Substitutions in a minibinder against a DUF732 protein

How does a small helical protein grip a β-sheet whose exposed aromatic rings lie among serines and acidic side chains? It has to cover the greasy surface without leaving the polar groups short of partners. That was the problem posed by our target, a DUF732 domain-containing protein from Paracoccaceae. Every structure and outcome here was computed, and nothing was measured.

The target sequence: MGLASTLCLIAGGAHAQADHFANIELDPVATQAQCLSQARQALEILAASGGDDNPDISQGEWSTFGWNIPPLIADISVICPVFGGQAHPFATAHTTGDGNEPGDLIEAYAEIFNKF

The 79-residue starting binder, our first lead: RKIDEYLDADPDAQFDFELLKNDTEEEKIRLLGLVEKAKALARARRNGEKPTKEQKKKAHEEADRYRTSDEAIEEFLNQ

1. We began in binder helix 4 with H60Q. The histidine lay against target residues S58 to G60 and S63 to F65, hydrogen-bonding to both serines and to the backbone. Predicted affinity sank far below the current lead's. The variant could not be placed reliably, which suggested that glutamine, though polar, could not reproduce the ring's fit.

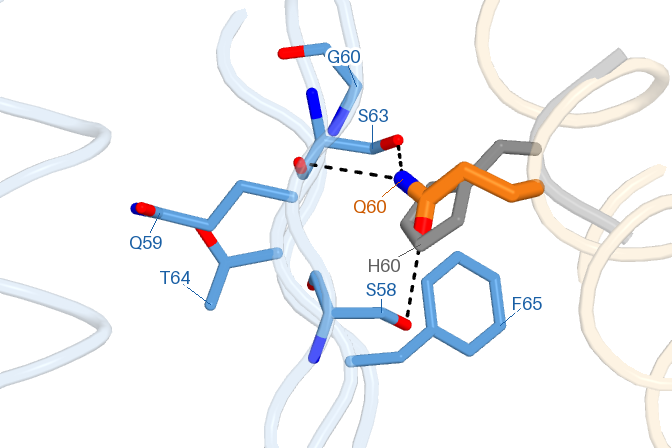
H60Q, with the old side chain gray, the new one orange, and target residues S58, Q59, G60, S63, T64 and F65 blue. Throughout, dashed lines are the polar contacts of just the one model drawn; some don't hold up in repeat predictions, and the text doesn't count them.

2. One turn along, A63E replaced an alanine whose backbone hydrogen-bonded to target W62. This variant was predicted to bind far worse, again without a dependable placement. Perhaps a larger, charged group could not be accommodated beside the target's aromatic rings.

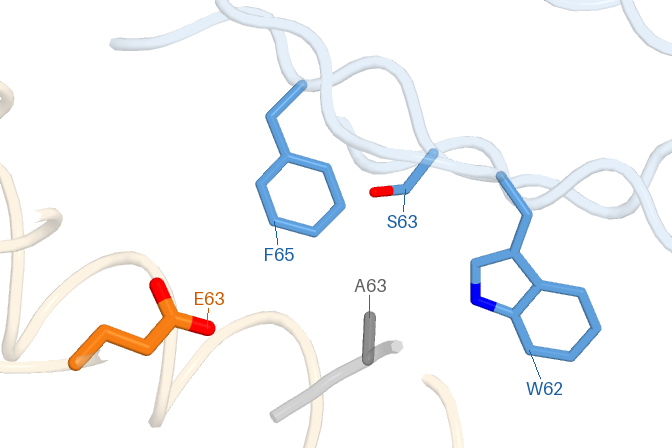
A63E laid onto the earlier design's pose, with target W62, S63 and F65.

3. Next came A42F+R67M. In helix 3, A42 only grazed target F21; in helix 4, R67 leaned on target W62 and formed a salt bridge with E61. The modelled complex was more stable, and this variant became the current lead. The binder shifted, with F42 settling among target F21, F65, W67, D75, S77 and H94, and M67 against target W62 and P81. Added nonpolar burial plausibly outweighed the lost salt bridge, though this comparison could not divide the credit.

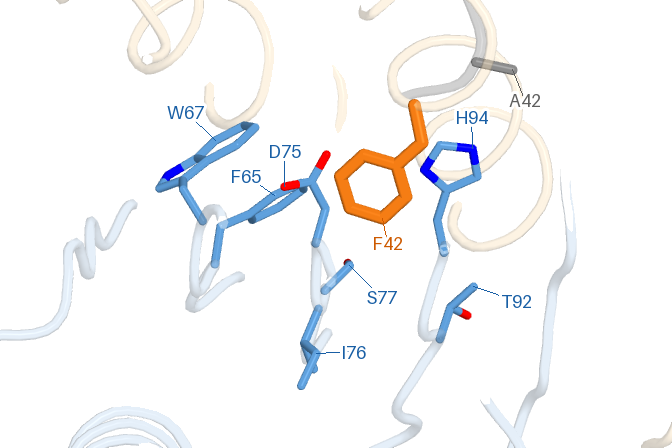
A42F among target F65, W67, D75, S77 and H94.

4. E49L+K50A altered a binder loop, where E49's backbone hydrogen-bonded to target N68 and K50 brushed target D56 and N68. Computed binding strength seemed level with the current lead's, and the pair was not kept. Leucine preserved the backbone bond, so neither charge appeared essential.

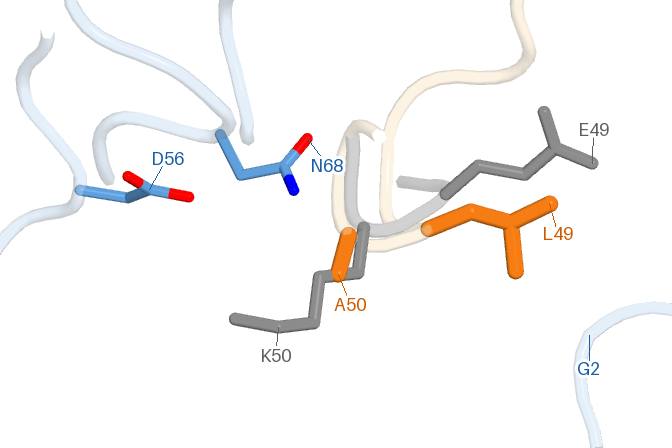
E49L+K50A near target D56 and N68.

5. K39I+E49L combined that same leucine with a change in helix 3, where K39 rested on target F21. Relative to the current lead, it was predicted to bind worse. I39 still met F21, but the bond from position 49 to target N68 disappeared, as did binder L41's contact with target W67 and F42's with target F65. Since E49L had been tolerated before, K39I was the likelier cause, although it was never tested alone.

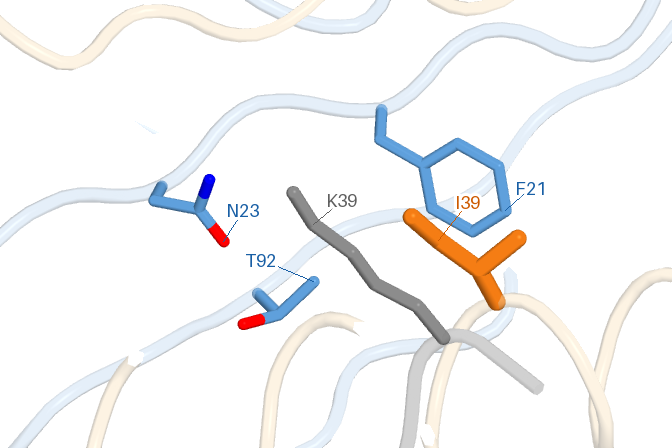
K39I beside target F21, N23 and T92.

6. F42I exchanged the ring that reached from target F21 across to W67 for a branched aliphatic group. The variant's predicted affinity fell below the current lead's. Isoleucine retained only target H94, so hydrophobicity without the ring's reach was apparently not enough.

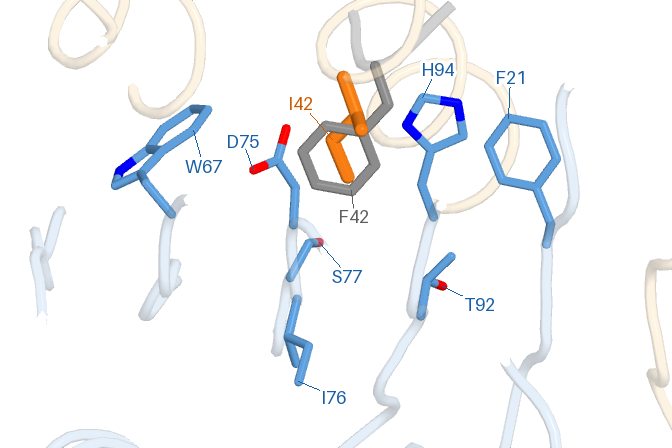
F42I with target F21, W67, D75, S77 and H94.

7. In helix 2, L20F enlarged a leucine that touched target F90. The variant was expected to bind about equally well, and the lead stood. The ring merely skimmed target E25. Elsewhere, binder R46 gained a hydrogen bond to target Q17 while binder F15 left target N23, possibly an even trade.

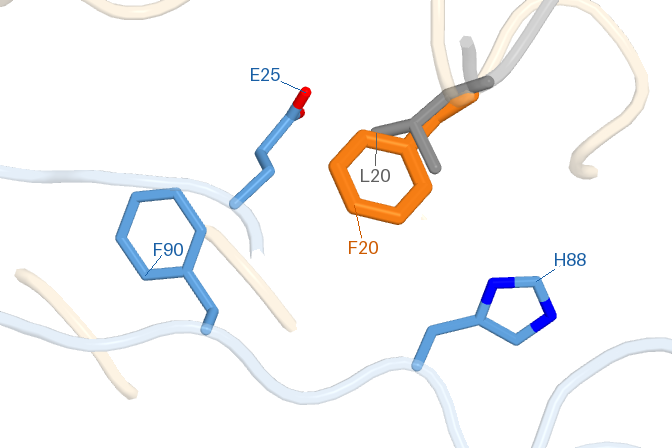
L20F near target E25, H88 and F90.

8. F15Q removed a loop ring that lay against target N23 and F90. The modelled complex was about as stable as before, and the substitution was not carried forward. Glutamine found no lasting contact, but a new hydrogen bond from binder D16 to target N23 may have compensated.

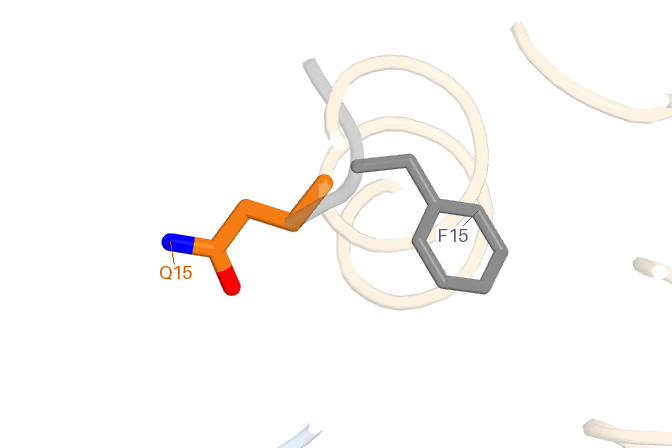
F15Q, with the old binder laid onto the new pose.

9. E27K reversed a charge in helix 3, where glutamate rested against target F83. Predicted binding strength seemed lower than the current lead's. Lysine kept F83 and added target H88, so the contacts did not explain the decline.

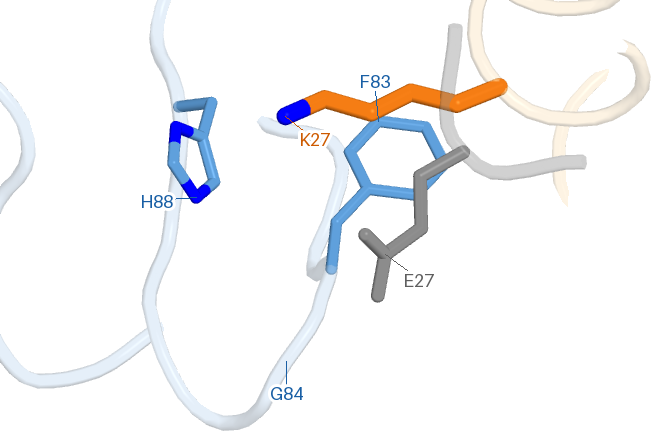
E27K beside target F83, G84 and H88.

10. T68I changed a helix 4 threonine that scarcely reached target W62. Relative to the current lead, it bound worse in the prediction. Isoleucine did pack against W62, while binder H60 lost a hydrogen bond to the backbone of target Q59. That bond had also vanished in neutral variants, leaving the cause unclear.

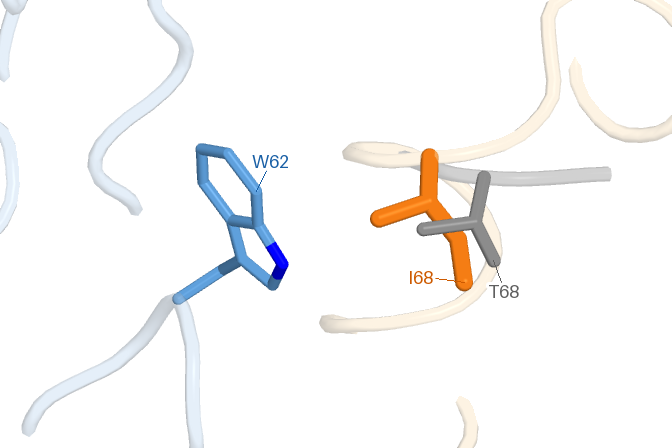
T68I next to target W62.

11. F42Y+R46S added a hydroxyl to the ring in the target's aromatic cluster and shortened a loop arginine that had no steady partner. Predicted affinity dropped far below the current lead's. The binder shifted, and Y42 hydrogen-bonded to target S77 but lost target F65 and W67; S46 remained unengaged. Satisfying the hydroxyl may have drawn the ring away, though R46S could have contributed.

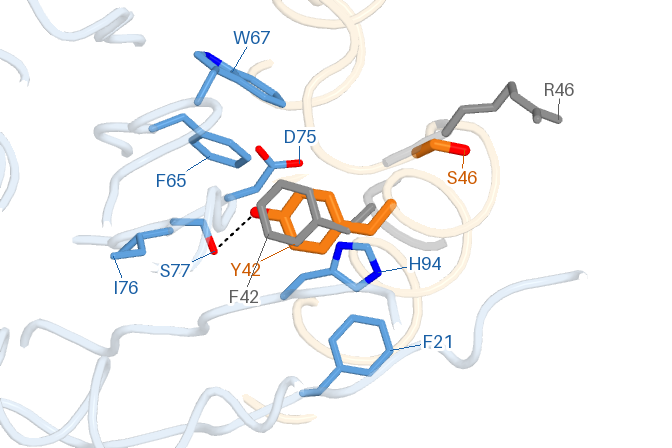
F42Y+R46S with target F21, F65, W67, S77 and H94.

12. F42Y+D64Q paired that tyrosine with a change in helix 4, where D64 touched target W62, hydrogen-bonded to its backbone and sat near the like charge of target E61. The variant was predicted to bind far worse, and no trustworthy arrangement emerged. Tyrosine was the common suspect in these two setbacks, but neither isolated it.

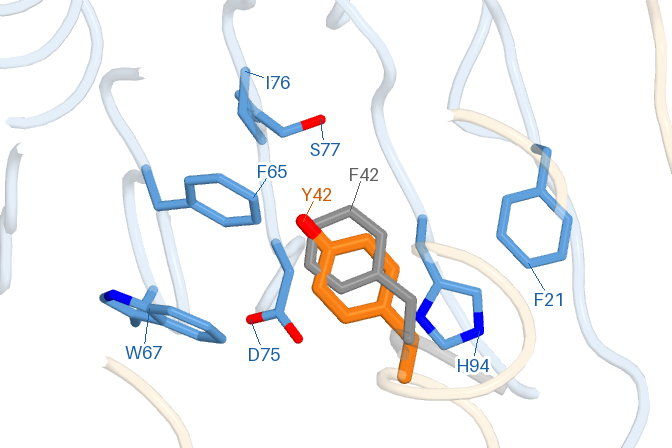
F42Y among target F21, F65, W67, D75, S77 and H94.

13. D12V+A13L made a binder loop greasier. D12 had only brushed target F21, and A13 had no steady contact. The computed complex was about equally stable, so the lead was unchanged. Neither new side chain engaged the target, which presumably left them nothing to add.

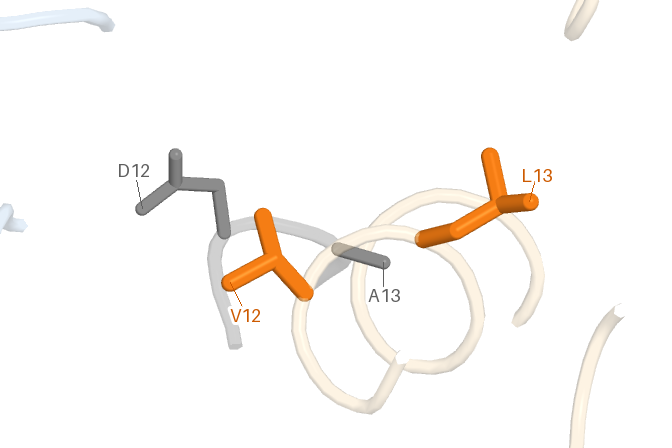
D12V+A13L, with the old binder laid onto the new pose.

14. D23Y replaced a loop aspartate at the fringe of target F83. Predicted binding strength seemed higher, and this variant became the current lead. Tyrosine packed against target F83, H88 and F90 and hydrogen-bonded to target E25 and H88. Ring and hydroxyl both appeared to suit this mixed patch, outweighing hydrogen bonds that binder H60 and D64 lost to the target backbone.

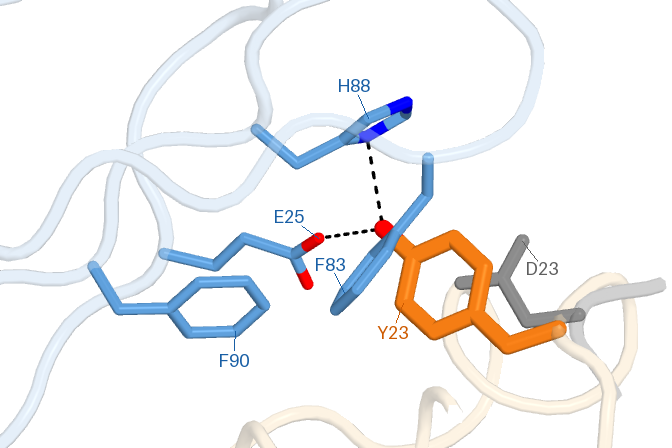
D23Y with target E25, F83, H88 and F90.

15. Back in helix 3, L34F enlarged a leucine that touched only target I79. Relative to the current lead, it was predicted to bind far better, and it took over. Phenylalanine spanned target I79 and F65, probably filling space that leucine had left open. Binder V35, R43 and M67 gained contacts with target F90, D19 and I79, respectively, while binder L41 and N47 gave some up.

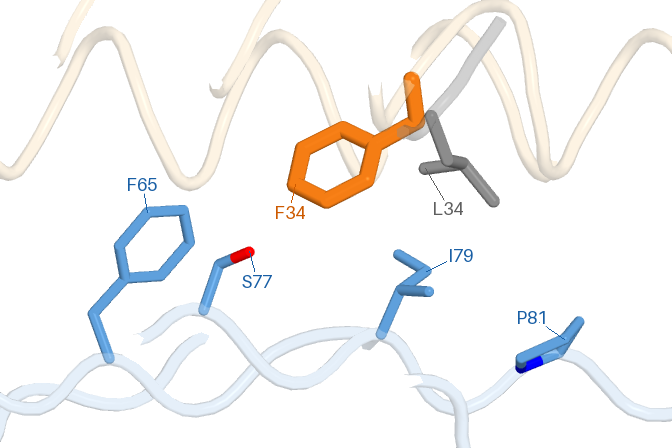
L34F beside target F65, S77, I79 and P81.

16. N47S shortened a loop asparagine that touched and hydrogen-bonded to target T96. Predicted affinity stayed about level with the current lead's, and asparagine was retained. Serine made both kinds of contact, so a smaller polar group apparently sufficed.

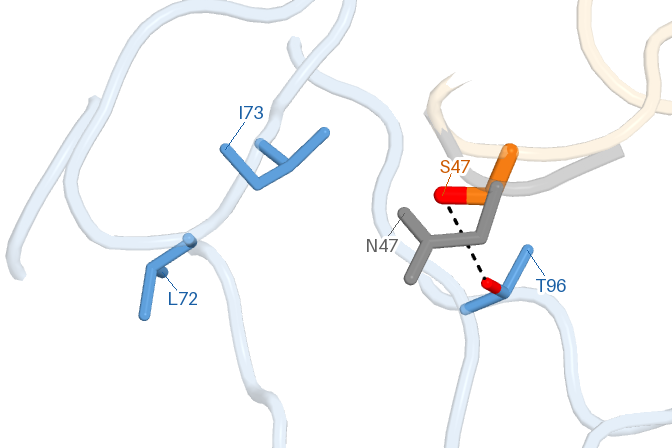
N47S near target L72, I73 and T96.

The best design overall carried D23Y+L34F+A42F+R67M. Its interface was modelled with confidence, and it was predicted to bind far better than the start.

Its sequence: RKIDEYLDADPDAQFDFELLKNYTEEEKIRLLGFVEKAKALFRARRNGEKPTKEQKKKAHEEADRYMTSDEAIEEFLNQ

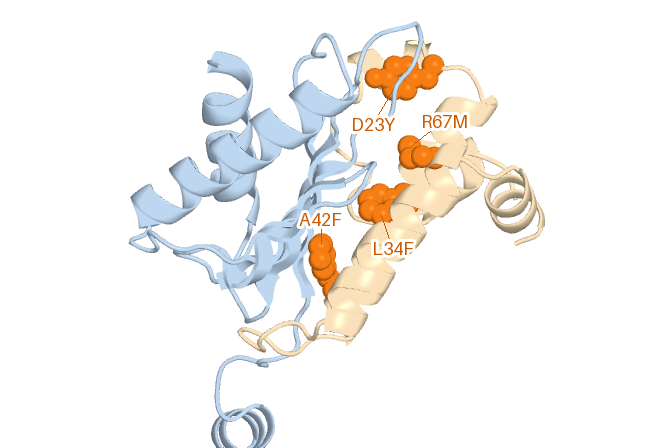
The whole final complex, with the target pale blue, the binder pale orange and the side chains of D23Y+L34F+A42F+R67M as orange spheres.

So what did this target want? The predictions favored phenylalanines at binder positions 34 and 42, covering the sheet around target F21, F65, W67 and I79, and tyrosine at 23, offering a ring to target F83 and a hydrogen bond to H88. In helix 4 they favored histidine at 60, against the target's serines, and a small alanine at 63. Methionine at 67 fitted beside target W62 and P81, although its own contribution was never isolated.

They argued against glutamine at binder position 60, glutamate at 63, lysine at 27 and isoleucine at 42 or 68, and, less certainly, against tyrosine at 42 and isoleucine at 39. Extra hydrophobic bulk brought no predicted gain where it had no target surface to cover.